# Tuning a minibinder against an ABM domain-containing protein

A tyrosine stands out on one strand of this target, offering a broad aromatic face to a partner that settles alongside it. The target is an ABM domain-containing protein from a Candidatus Dormibacteraeota bacterium, and the partner is a 71-residue minibinder. All structures and effects on binding described here are computed, and none has been checked by experiment.

Target sequence: MGMPEFARLSTFDVAPDRTDDAVAFFNRTDLRDVAEAGGFRRGFWLLDRATGKGAELVIFESKTALDSAEGEEADARSHAAEAGVKLSAEQFYEVVAEGRPSGEPTPAR

Starting binder: MEFKSREEMVEFAREKLAENIAKGKKIDMSEASELVDDLIEKAEIYVLKNLKTGKPTVLLFDEEGNFVILP

Here is the predicted structure of the unmutated complex.
Amino acid sequence: MGMPEFARLSTFDVAPDRTDDAVAFFNRTDLRDVAEAGGFRRGFWLLDRATGKGAELVIFESKTALDSAEGEEADARSHAAEAGVKLSAEQFYEVVAEGRPSGEPTPAR
Amino acid sequence: MEFKSREEMVEFAREKLAENIAKGKKIDMSEASELVDDLIEKAEIYVLKNLKTGKPTVLLFDEEGNFVILP
């Protein structure tokens, strides 16, 4: 039984005419800021361009790492807003399980 | 809860997604399950336990940007 990982799952909305700005923000600024947080493991940024609905899942190595990262979220929210990303919900989780698509090996955790 | 394989995770996620679709579209579980099959085969799946409530959430997403969060 491996050490549990912890996650922040955020949902957000992007105005239809701001999706390019939002994607640029995710790829350039948000990813870099998150990766600089201690204990970061991996992240996924999801955006339905047709509706502007999106989600961000960020995985940390421990609960302590997750808690430490929360201290920087006010700045991150401000930067996201400048790119047209409006946070709608944010919740925190223990990762119970992870699975990849059929036909691919599942990495050991 | 613990899963011993991706197949177990898929069955858990399939049930939750089909339940949600059946309620939302007012269709039976058989029809809902058929709609789920294509998405779930392609999806990366996370089962998450909410630290505040203790309740499970399922996130599925694919390479095409489709995603579902349940509940």
């Amino acid at each position: 039984m491996g050490m549990p990982e912890f996650a922040r799952l955020s949902t957000f909305d992007v105005a239809p005419d701001r999706t390019d700005d939002a994607v640029a923000f995710f790829n350039r600024t948000d990813l870099r800021d998150v990766a600089e947080a201690g204990g970061f493991r991996r992240g996924f940024w999801l955006l339905d361009r047709a509706t502007g609905k999106g989600a961000e899942l960020v995985i940390f190595e421990s609960k302590t790492a997750l808690d430490s990262a929360e201290g920087e979220e006010a700045d991150a929210r401000s930067h996201a807003a400048e790119a047209g990303v409006k946070l709608s919900a944010e919740q925190f989780y223990e990762v119970v399980a992870e699975g990849r698509p059929s036909g691919e090996p599942t990495p050991a955790r | 809860m613990e899963f011993k394989s991706r197949e177990e995770m898929v069955e858990f996620a399939r049930e939750k997604l089909a339940e949600n679709i059946a309620k939302g579209k007012k269709i039976d579980m058989s029809e809902a399950s058929e709609l789920v099959d294509d998405l779930i085969e392609k999806a990366e799946i996370y089962v998450l336990k909410n630290l505040k409530t203790g309740k499970p959430t399922v996130l599925l997403f694919d390479e095409e940007g489709n995603f579902v969060i349940l509940p």

That tyrosine is target Y93. The binder's first strand pairs with the target backbone along E94 to G99, while its other strands cover a surface that includes target F44, L46 and L57. Each round changes the baseline, meaning the best binder so far.

## Round 1: A43L, Y46R, L51A, F67H

Binder A43 only grazes the target, but Y46 hydrogen-bonds to target R42 and E98 and lies against F44, L57, I59 and V95. Binder L51 nestles among target F6, K63 and F92 to E94, and F67 covers target L46 and K53 to A55.

The variant ranks far lower, with no reliable pose. Disturbing three well-connected side chains together is probably too much, though no single change can be blamed.

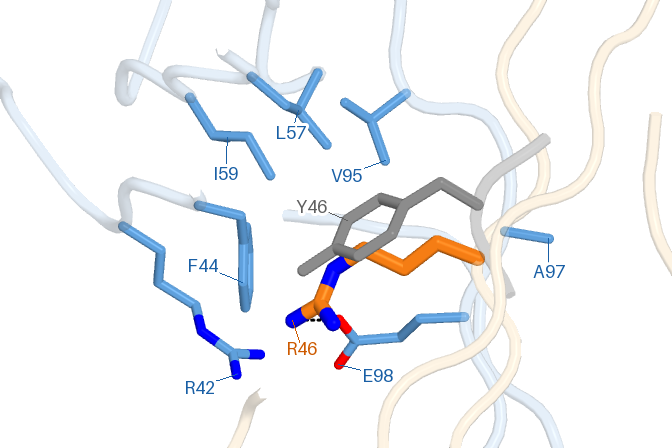
Y46R near target R42, F44, L57 and E98, with the old side chain gray, the new one orange and target residues blue. In every panel, a dashed line is a polar contact in that particular model; the description keeps to bonds found in a majority of the models.

## Round 2: F3M

Binder F3, in the N-terminal loop, rests against target V96 and A97. Methionine is predicted to be neutral. It makes no lasting target contact, so the ring's contribution appears small, and the baseline keeps F3.

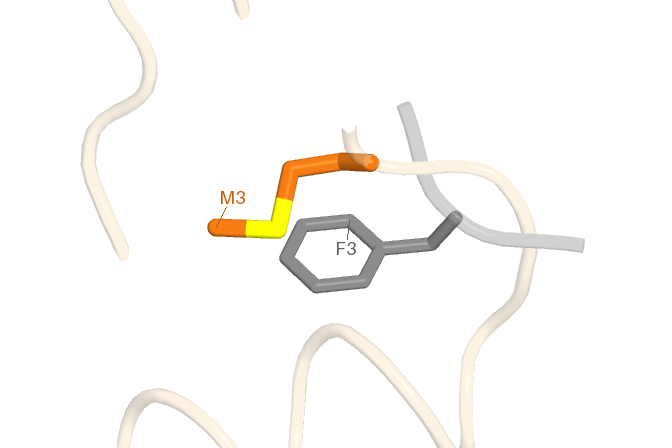
F3M, with the old binder overlaid on the new pose and no target residue near enough to draw.

## Round 3: E44M, L48N, F61L, F67M

Binder E44 touches target F44 and forms a salt bridge with R100, close to the like-charged E98. Binder L48 meets target Y93 and V95, F61 meets target F44 and L46, and F67 covers its patch around target G54.

The calculation strongly disfavors this set and cannot place the binder with confidence. Losing two rings and making L48 polar may erode the hydrophobic interface.

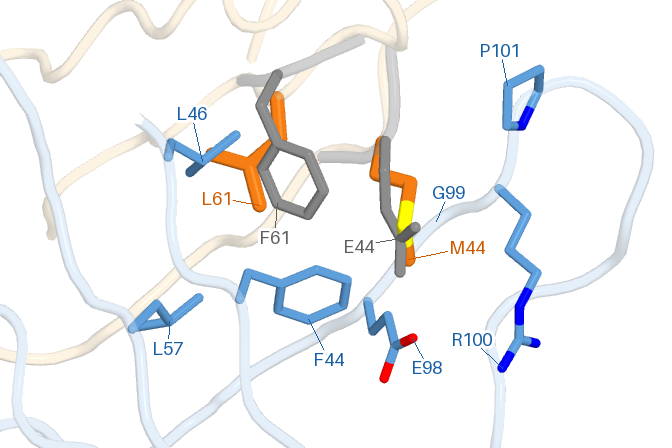
E44M and F61L near target F44, L46, E98 and R100.

## Round 4: F3W, E41N, V47A, F67A

Binder F3 and V47 both contact target V96 and A97, E41 skims target P101 and S102, and F67 spans target L46 and K53 to A55.

The modelled interaction gets weaker. Binder W3 retains only target V96, and N41 stays marginal. Binder A47 preserves its backbone hydrogen bonds, but A67 reaches only target L46. That uncovered patch is a plausible cause, although this round does not isolate it.

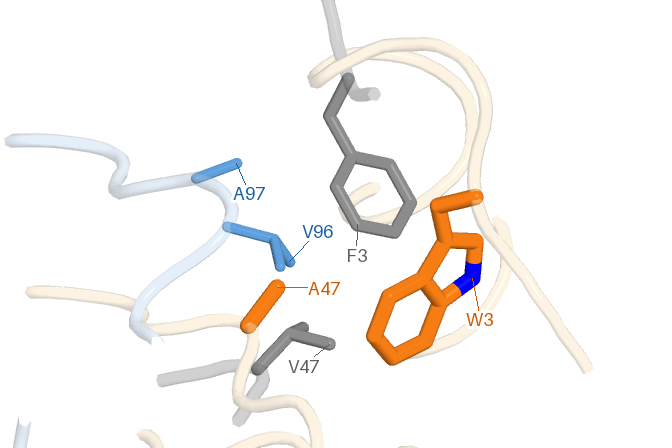
V47A and F3W beside target V96 and A97.

## Round 5: N50I

Binder N50, on the pairing strand, hydrogen-bonds to target Q91 and leans on Y93. Isoleucine is predicted to be deleterious.

It touches both target residues but cannot make the side-chain hydrogen bond. Even with a new salt bridge from binder K49 to target E94, hydrophobic contact seems a poor substitute for the amide.

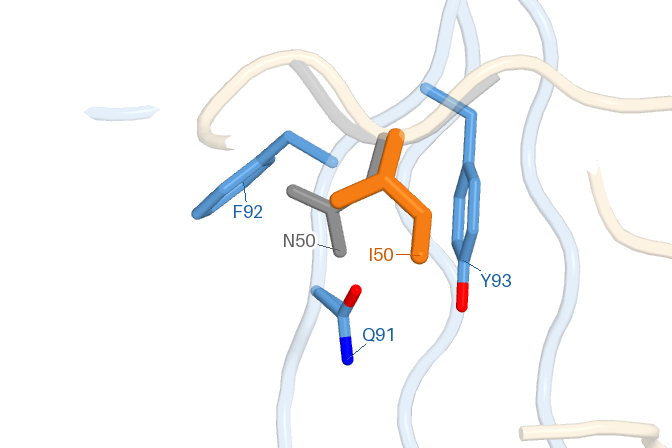
N50I beside target Q91, F92 and Y93.

## Round 6: R6M

Binder R6, on the first helix, lies along target G99 to P101 and hydrogen-bonds to the R100 backbone. With methionine, the design ranks about level, and R6 stays.

Binder M6 merely brushes target E98 and G99, suggesting that the arginine's contacts are dispensable in this baseline.

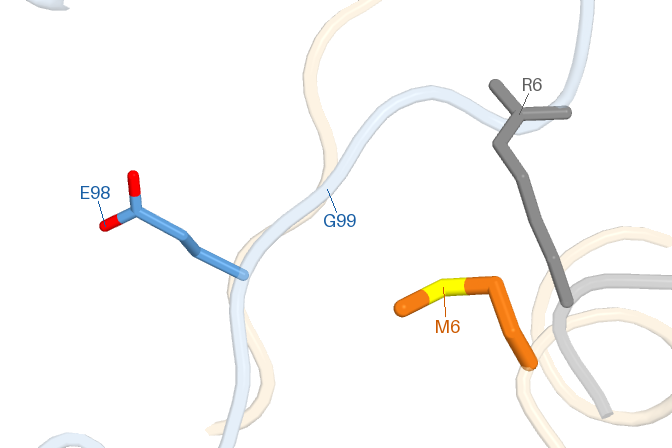
R6M near target E98 and G99, with the old binder overlaid on the new pose.

## Round 7: V47F

Binder V47 contacts target V96 and A97 and pairs with their backbone. The calculation neither favors nor disfavors phenylalanine, so it is not adopted.

The ring touches target A97 and the backbone bonds persist. This position probably contributes mainly through its main chain.

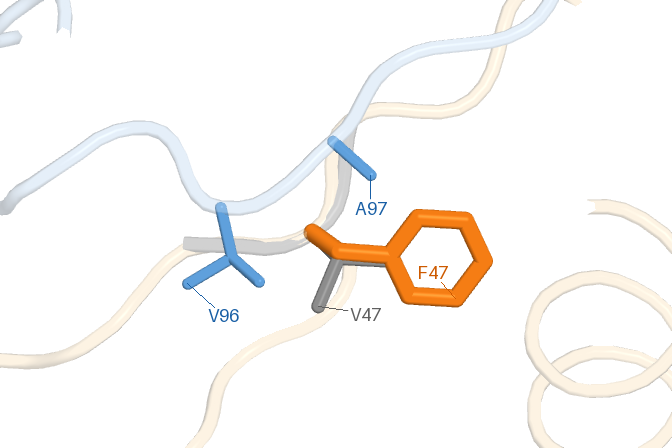
V47F beside target V96 and A97.

## Round 8: R6L, E44V, V47L, K49I

Binder R6 and E44 both make polar contacts with target R100, while V47 and K49 pair with the target strand. The modelled interaction is essentially unchanged, and the baseline stands.

Binder L6 touches target G99, V44 gives up the salt bridge, and L47 and I49 both meet target V96 with their backbone bonds intact. The replaced charges seem optional, though gains and losses could be cancelling.

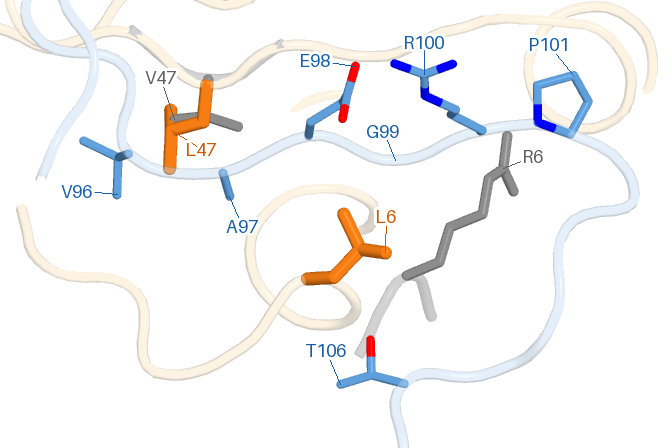
V47L and R6L near target V96, A97 and G99 to P101.

## Round 9: R6F

Here a ring replaces binder R6, which runs along target G99 to P101. The predicted effect is neutral, and the change is not kept.

Binder F6 contacts target G99, R100 and P105, while binder F3 and M9 shed some contacts. One set of peripheral interactions apparently replaces another.

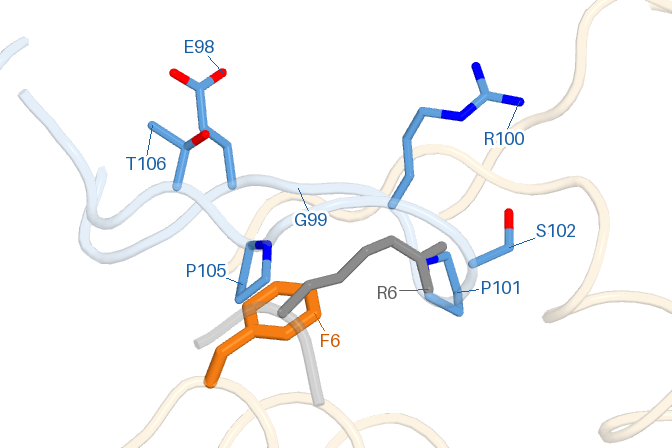
R6F near target G99, R100, P101 and P105.

## Round 10: E2D, L51Y, F61M, F67L

Binder E2 has no persistent target partner. Binder L51 sits between target F6, K63 and the pairing strand, while F61 and F67 share target L46.

This combination ranks far below the baseline and yields no dependable pose. Tyrosine may crowd the leucine's niche, or the two lost rings may matter more.

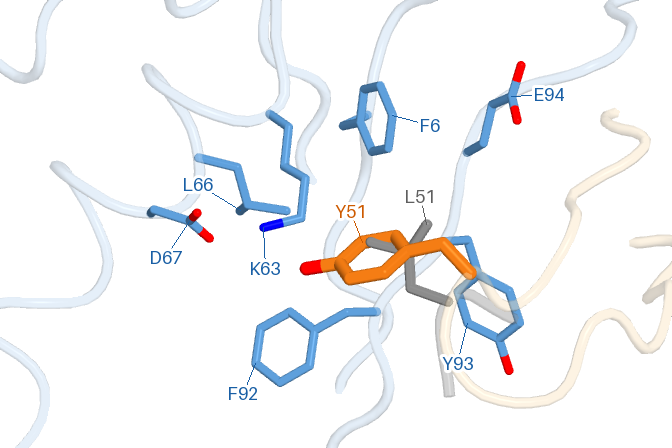
L51Y among target F6, K63, F92, Y93 and E94.

## Round 11: F3I, K42M, I45Y, N50Q

Binder F3 contacts target V96 and A97, and K42 grazes target P101. Binder I45 pairs with the target G99 backbone, and N50 bonds to target Q91.

Together the changes are predicted to be strongly deleterious, and the binder's placement becomes uncertain. Altering both ends of the pairing strand may upset its fit, but there are no trustworthy contacts to confirm this.

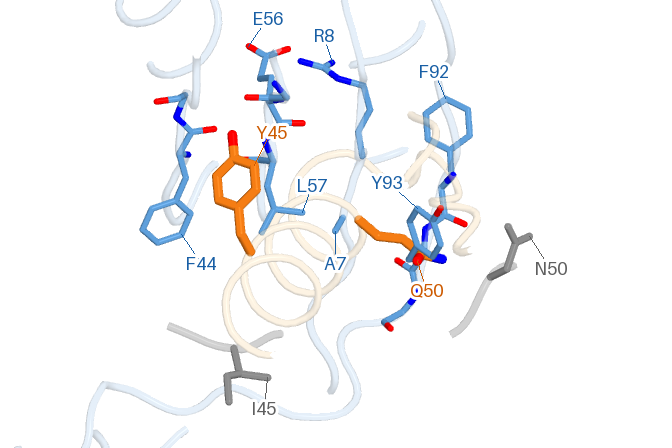
N50Q and I45Y overlaid on the earlier design's pose, with target residues including F44, L57, F92 and Y93.

## Round 12: Y46M, K49V, L59I, G65S

Binder Y46 bonds to target R42 and E98, K49 pairs with target E94, L59 touches target L57, and G65 lightly meets target L47.

The set is disfavored by the calculation. Binder V49 and I59 preserve the earlier contacts, and S65 has no lasting partner. Binder M46 still reaches target L57, I59 and E98, but loses both hydrogen bonds and target F44, which may account for the decline.

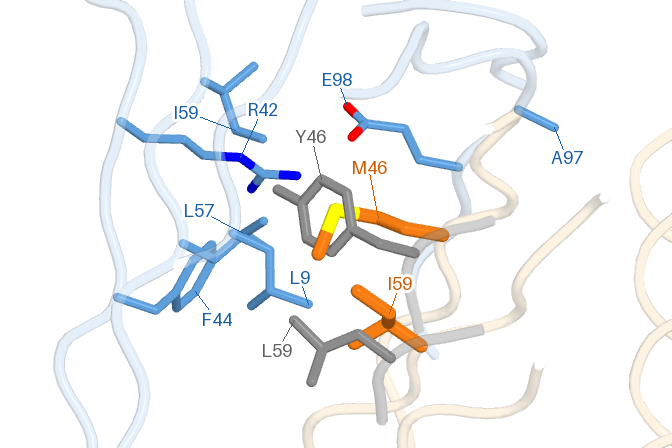
Y46M and L59I near target R42, F44, L57, I59 and E98.

## Round 13: L48M

Binder L48 lies against target Y93 and V95. Methionine leaves the ranking about where it is, so leucine remains.

Binder M48 keeps target Y93 and trades V95 for L57. This nonpolar surface seems to accept either shape of similarly sized side chain.

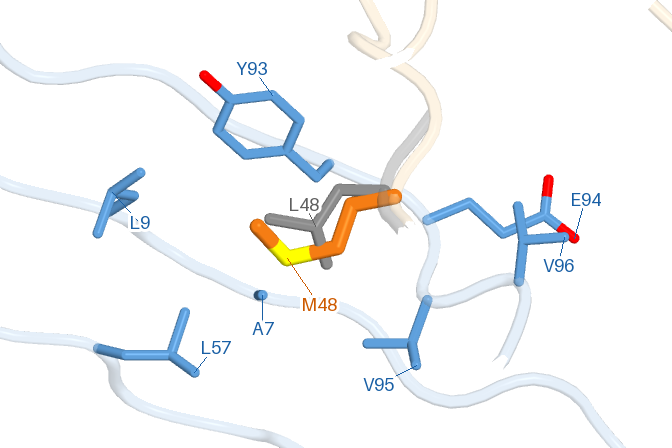
L48M near target L57, Y93 and V95.

## Round 14: Y46H

Binder Y46 sits where nonpolar target F44, L57, I59 and V95 meet charged R42 and E98. With histidine, the modelled interaction gets much stronger, and this becomes the baseline.

Binder H46 retains target F44, L57 and the hydrogen bond to E98, but lets go of R42, I59 and V95. Elsewhere, binder R6 shifts toward target G103 and binder E44 reaches target T106. A compact polar ring may fit this mixed surface more comfortably, though the contacts alone do not explain so large a gain.

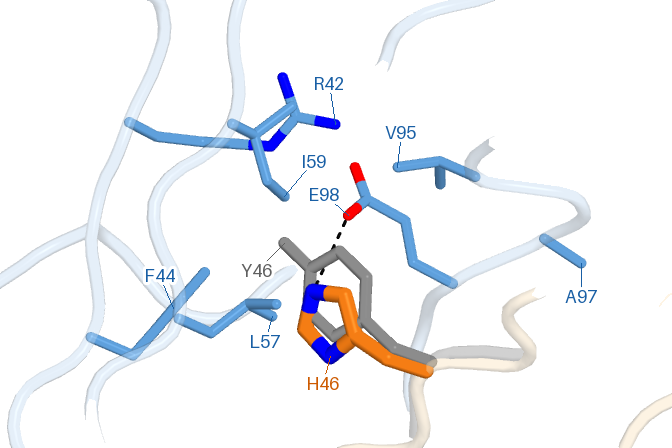
Y46H near target R42, F44, L57 and E98.

## Round 15: R6F

In the H46 baseline, binder R6 hydrogen-bonds to the target P101 backbone and touches G103. Phenylalanine now ranks far lower.

The ring meets target R100, P101 and P105, but the hydrogen bond is gone, and binder M1 and F3 lose their contacts with the target strand. Since the same change is neutral in round 9, its effect seems to depend on the surrounding design.

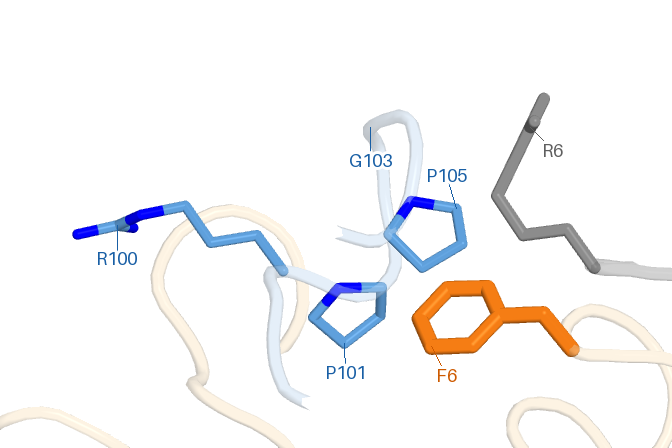
R6F near target R100, P101, G103 and P105, with the old binder overlaid on the new pose.

## Round 16: M1F, H46M, N50S, L51Y

Binder M1 touches target V96, H46 bonds to target E98, N50 bonds to target Q91, and L51 pairs with the target F92 backbone.

The modelled interaction becomes much weaker. Binder F1 finds no stable partner, and M46, S50 and Y51 stay against the target without those hydrogen bonds. Their combined loss is a likely cause.

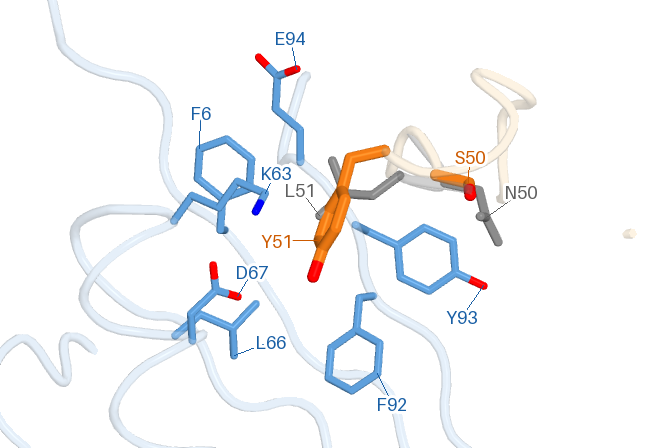
L51Y and N50S near target F6, K63, F92 and Y93.

## Round 17: R6F, K23S, F61I, P71N

Binder R6 contacts target P101 and G103, and F61 rests against target F44 and L46. Binder K23 and P71 have no regular target contacts.

The set is predicted to be beneficial, and all four changes enter the baseline. Binder F6 lies along target G99 to P101, I61 keeps both partners, S23 stays clear, and N71 grazes target Y93. Binder S30 and E31 newly reach target D48, with a backbone hydrogen bond from E31 despite their neighboring negative charges on E31 and D48.

That added contact may help. No individual change earns the credit, particularly as R6F alone is strongly disfavored in the same baseline.

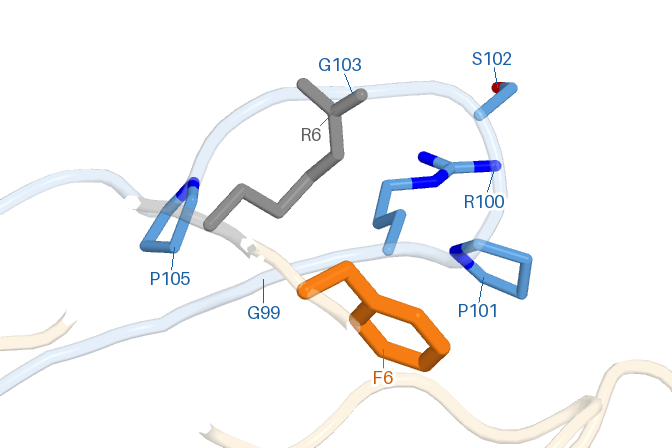
R6F near target G99, R100, P101 and P105.

## Round 18: F67V

Binder F67 stretches across target L46, K53, G54 and A55. The calculation strongly disfavors valine.

Binder V67 reaches only target L46, as alanine does in round 4, and the contacts with target D48 disappear. Glycine and alanine leave a shallow surface that probably needs a broad side chain to cover it.

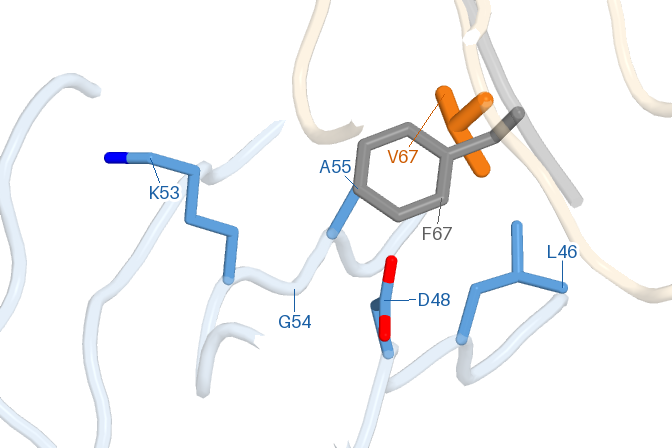
F67V near target L46, D48, K53, G54 and A55.

## Round 19: V68A

Binder V68 has no sustained target contact. Alanine is predicted to be neutral and is not carried forward.

It makes no lasting contact either. Neighboring side chains on a strand point opposite ways, which likely explains why this position is more forgiving than binder F67.

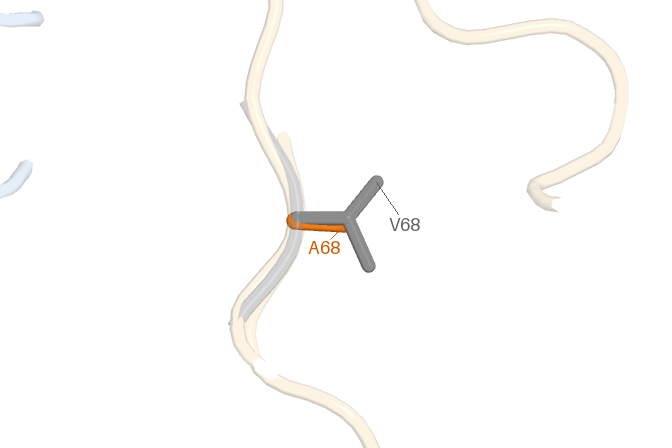
V68A, with no target residue near enough to draw.

## What the predictions favor

The best design comes from round 17. It carries R6F, K23S, Y46H, F61I and P71N, ranks far above the start, and has a confidently predicted interface.

Final binder: MEFKSFEEMVEFAREKLAENIASGKKIDMSEASELVDDLIEKAEIHVLKNLKTGKPTVLLIDEEGNFVILN

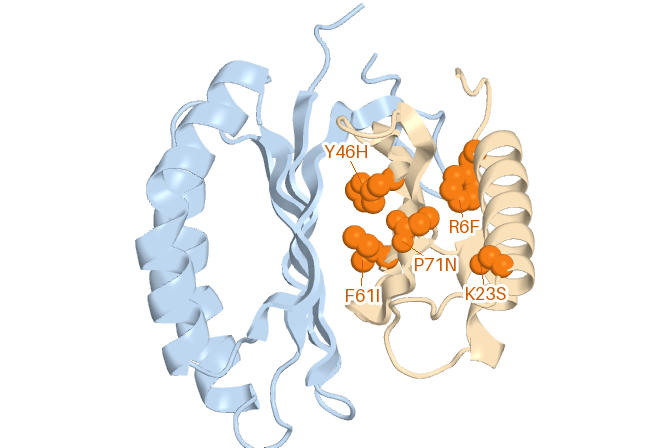
The final complex, with the target pale blue, the binder pale orange and side chains that differ from the start as orange spheres.

The predictions favor a binder strand paired with target F92 to G99, through the backbone of binder positions 45, 47, 49 and 51. Side chains at 47 and 49 appear adaptable, and 48 accepts leucine or methionine against target Y93.

The clearest preferences are histidine at binder 46, touching target F44 and L57 while bonding to E98, asparagine at 50 for target Q91, and phenylalanine at 67 over target L46 and K53 to A55. Leucine at binder 51 also looks worth keeping, although it is only replaced alongside other changes. Binder 61 can hold phenylalanine or isoleucine against target F44 and L46, while the choice at 6 depends on context.

For predicted binding strength, avoid small side chains at binder 67, trading the hydrogen bonds at 46 and 50 for purely hydrophobic contact, and replacing several central interface residues at once.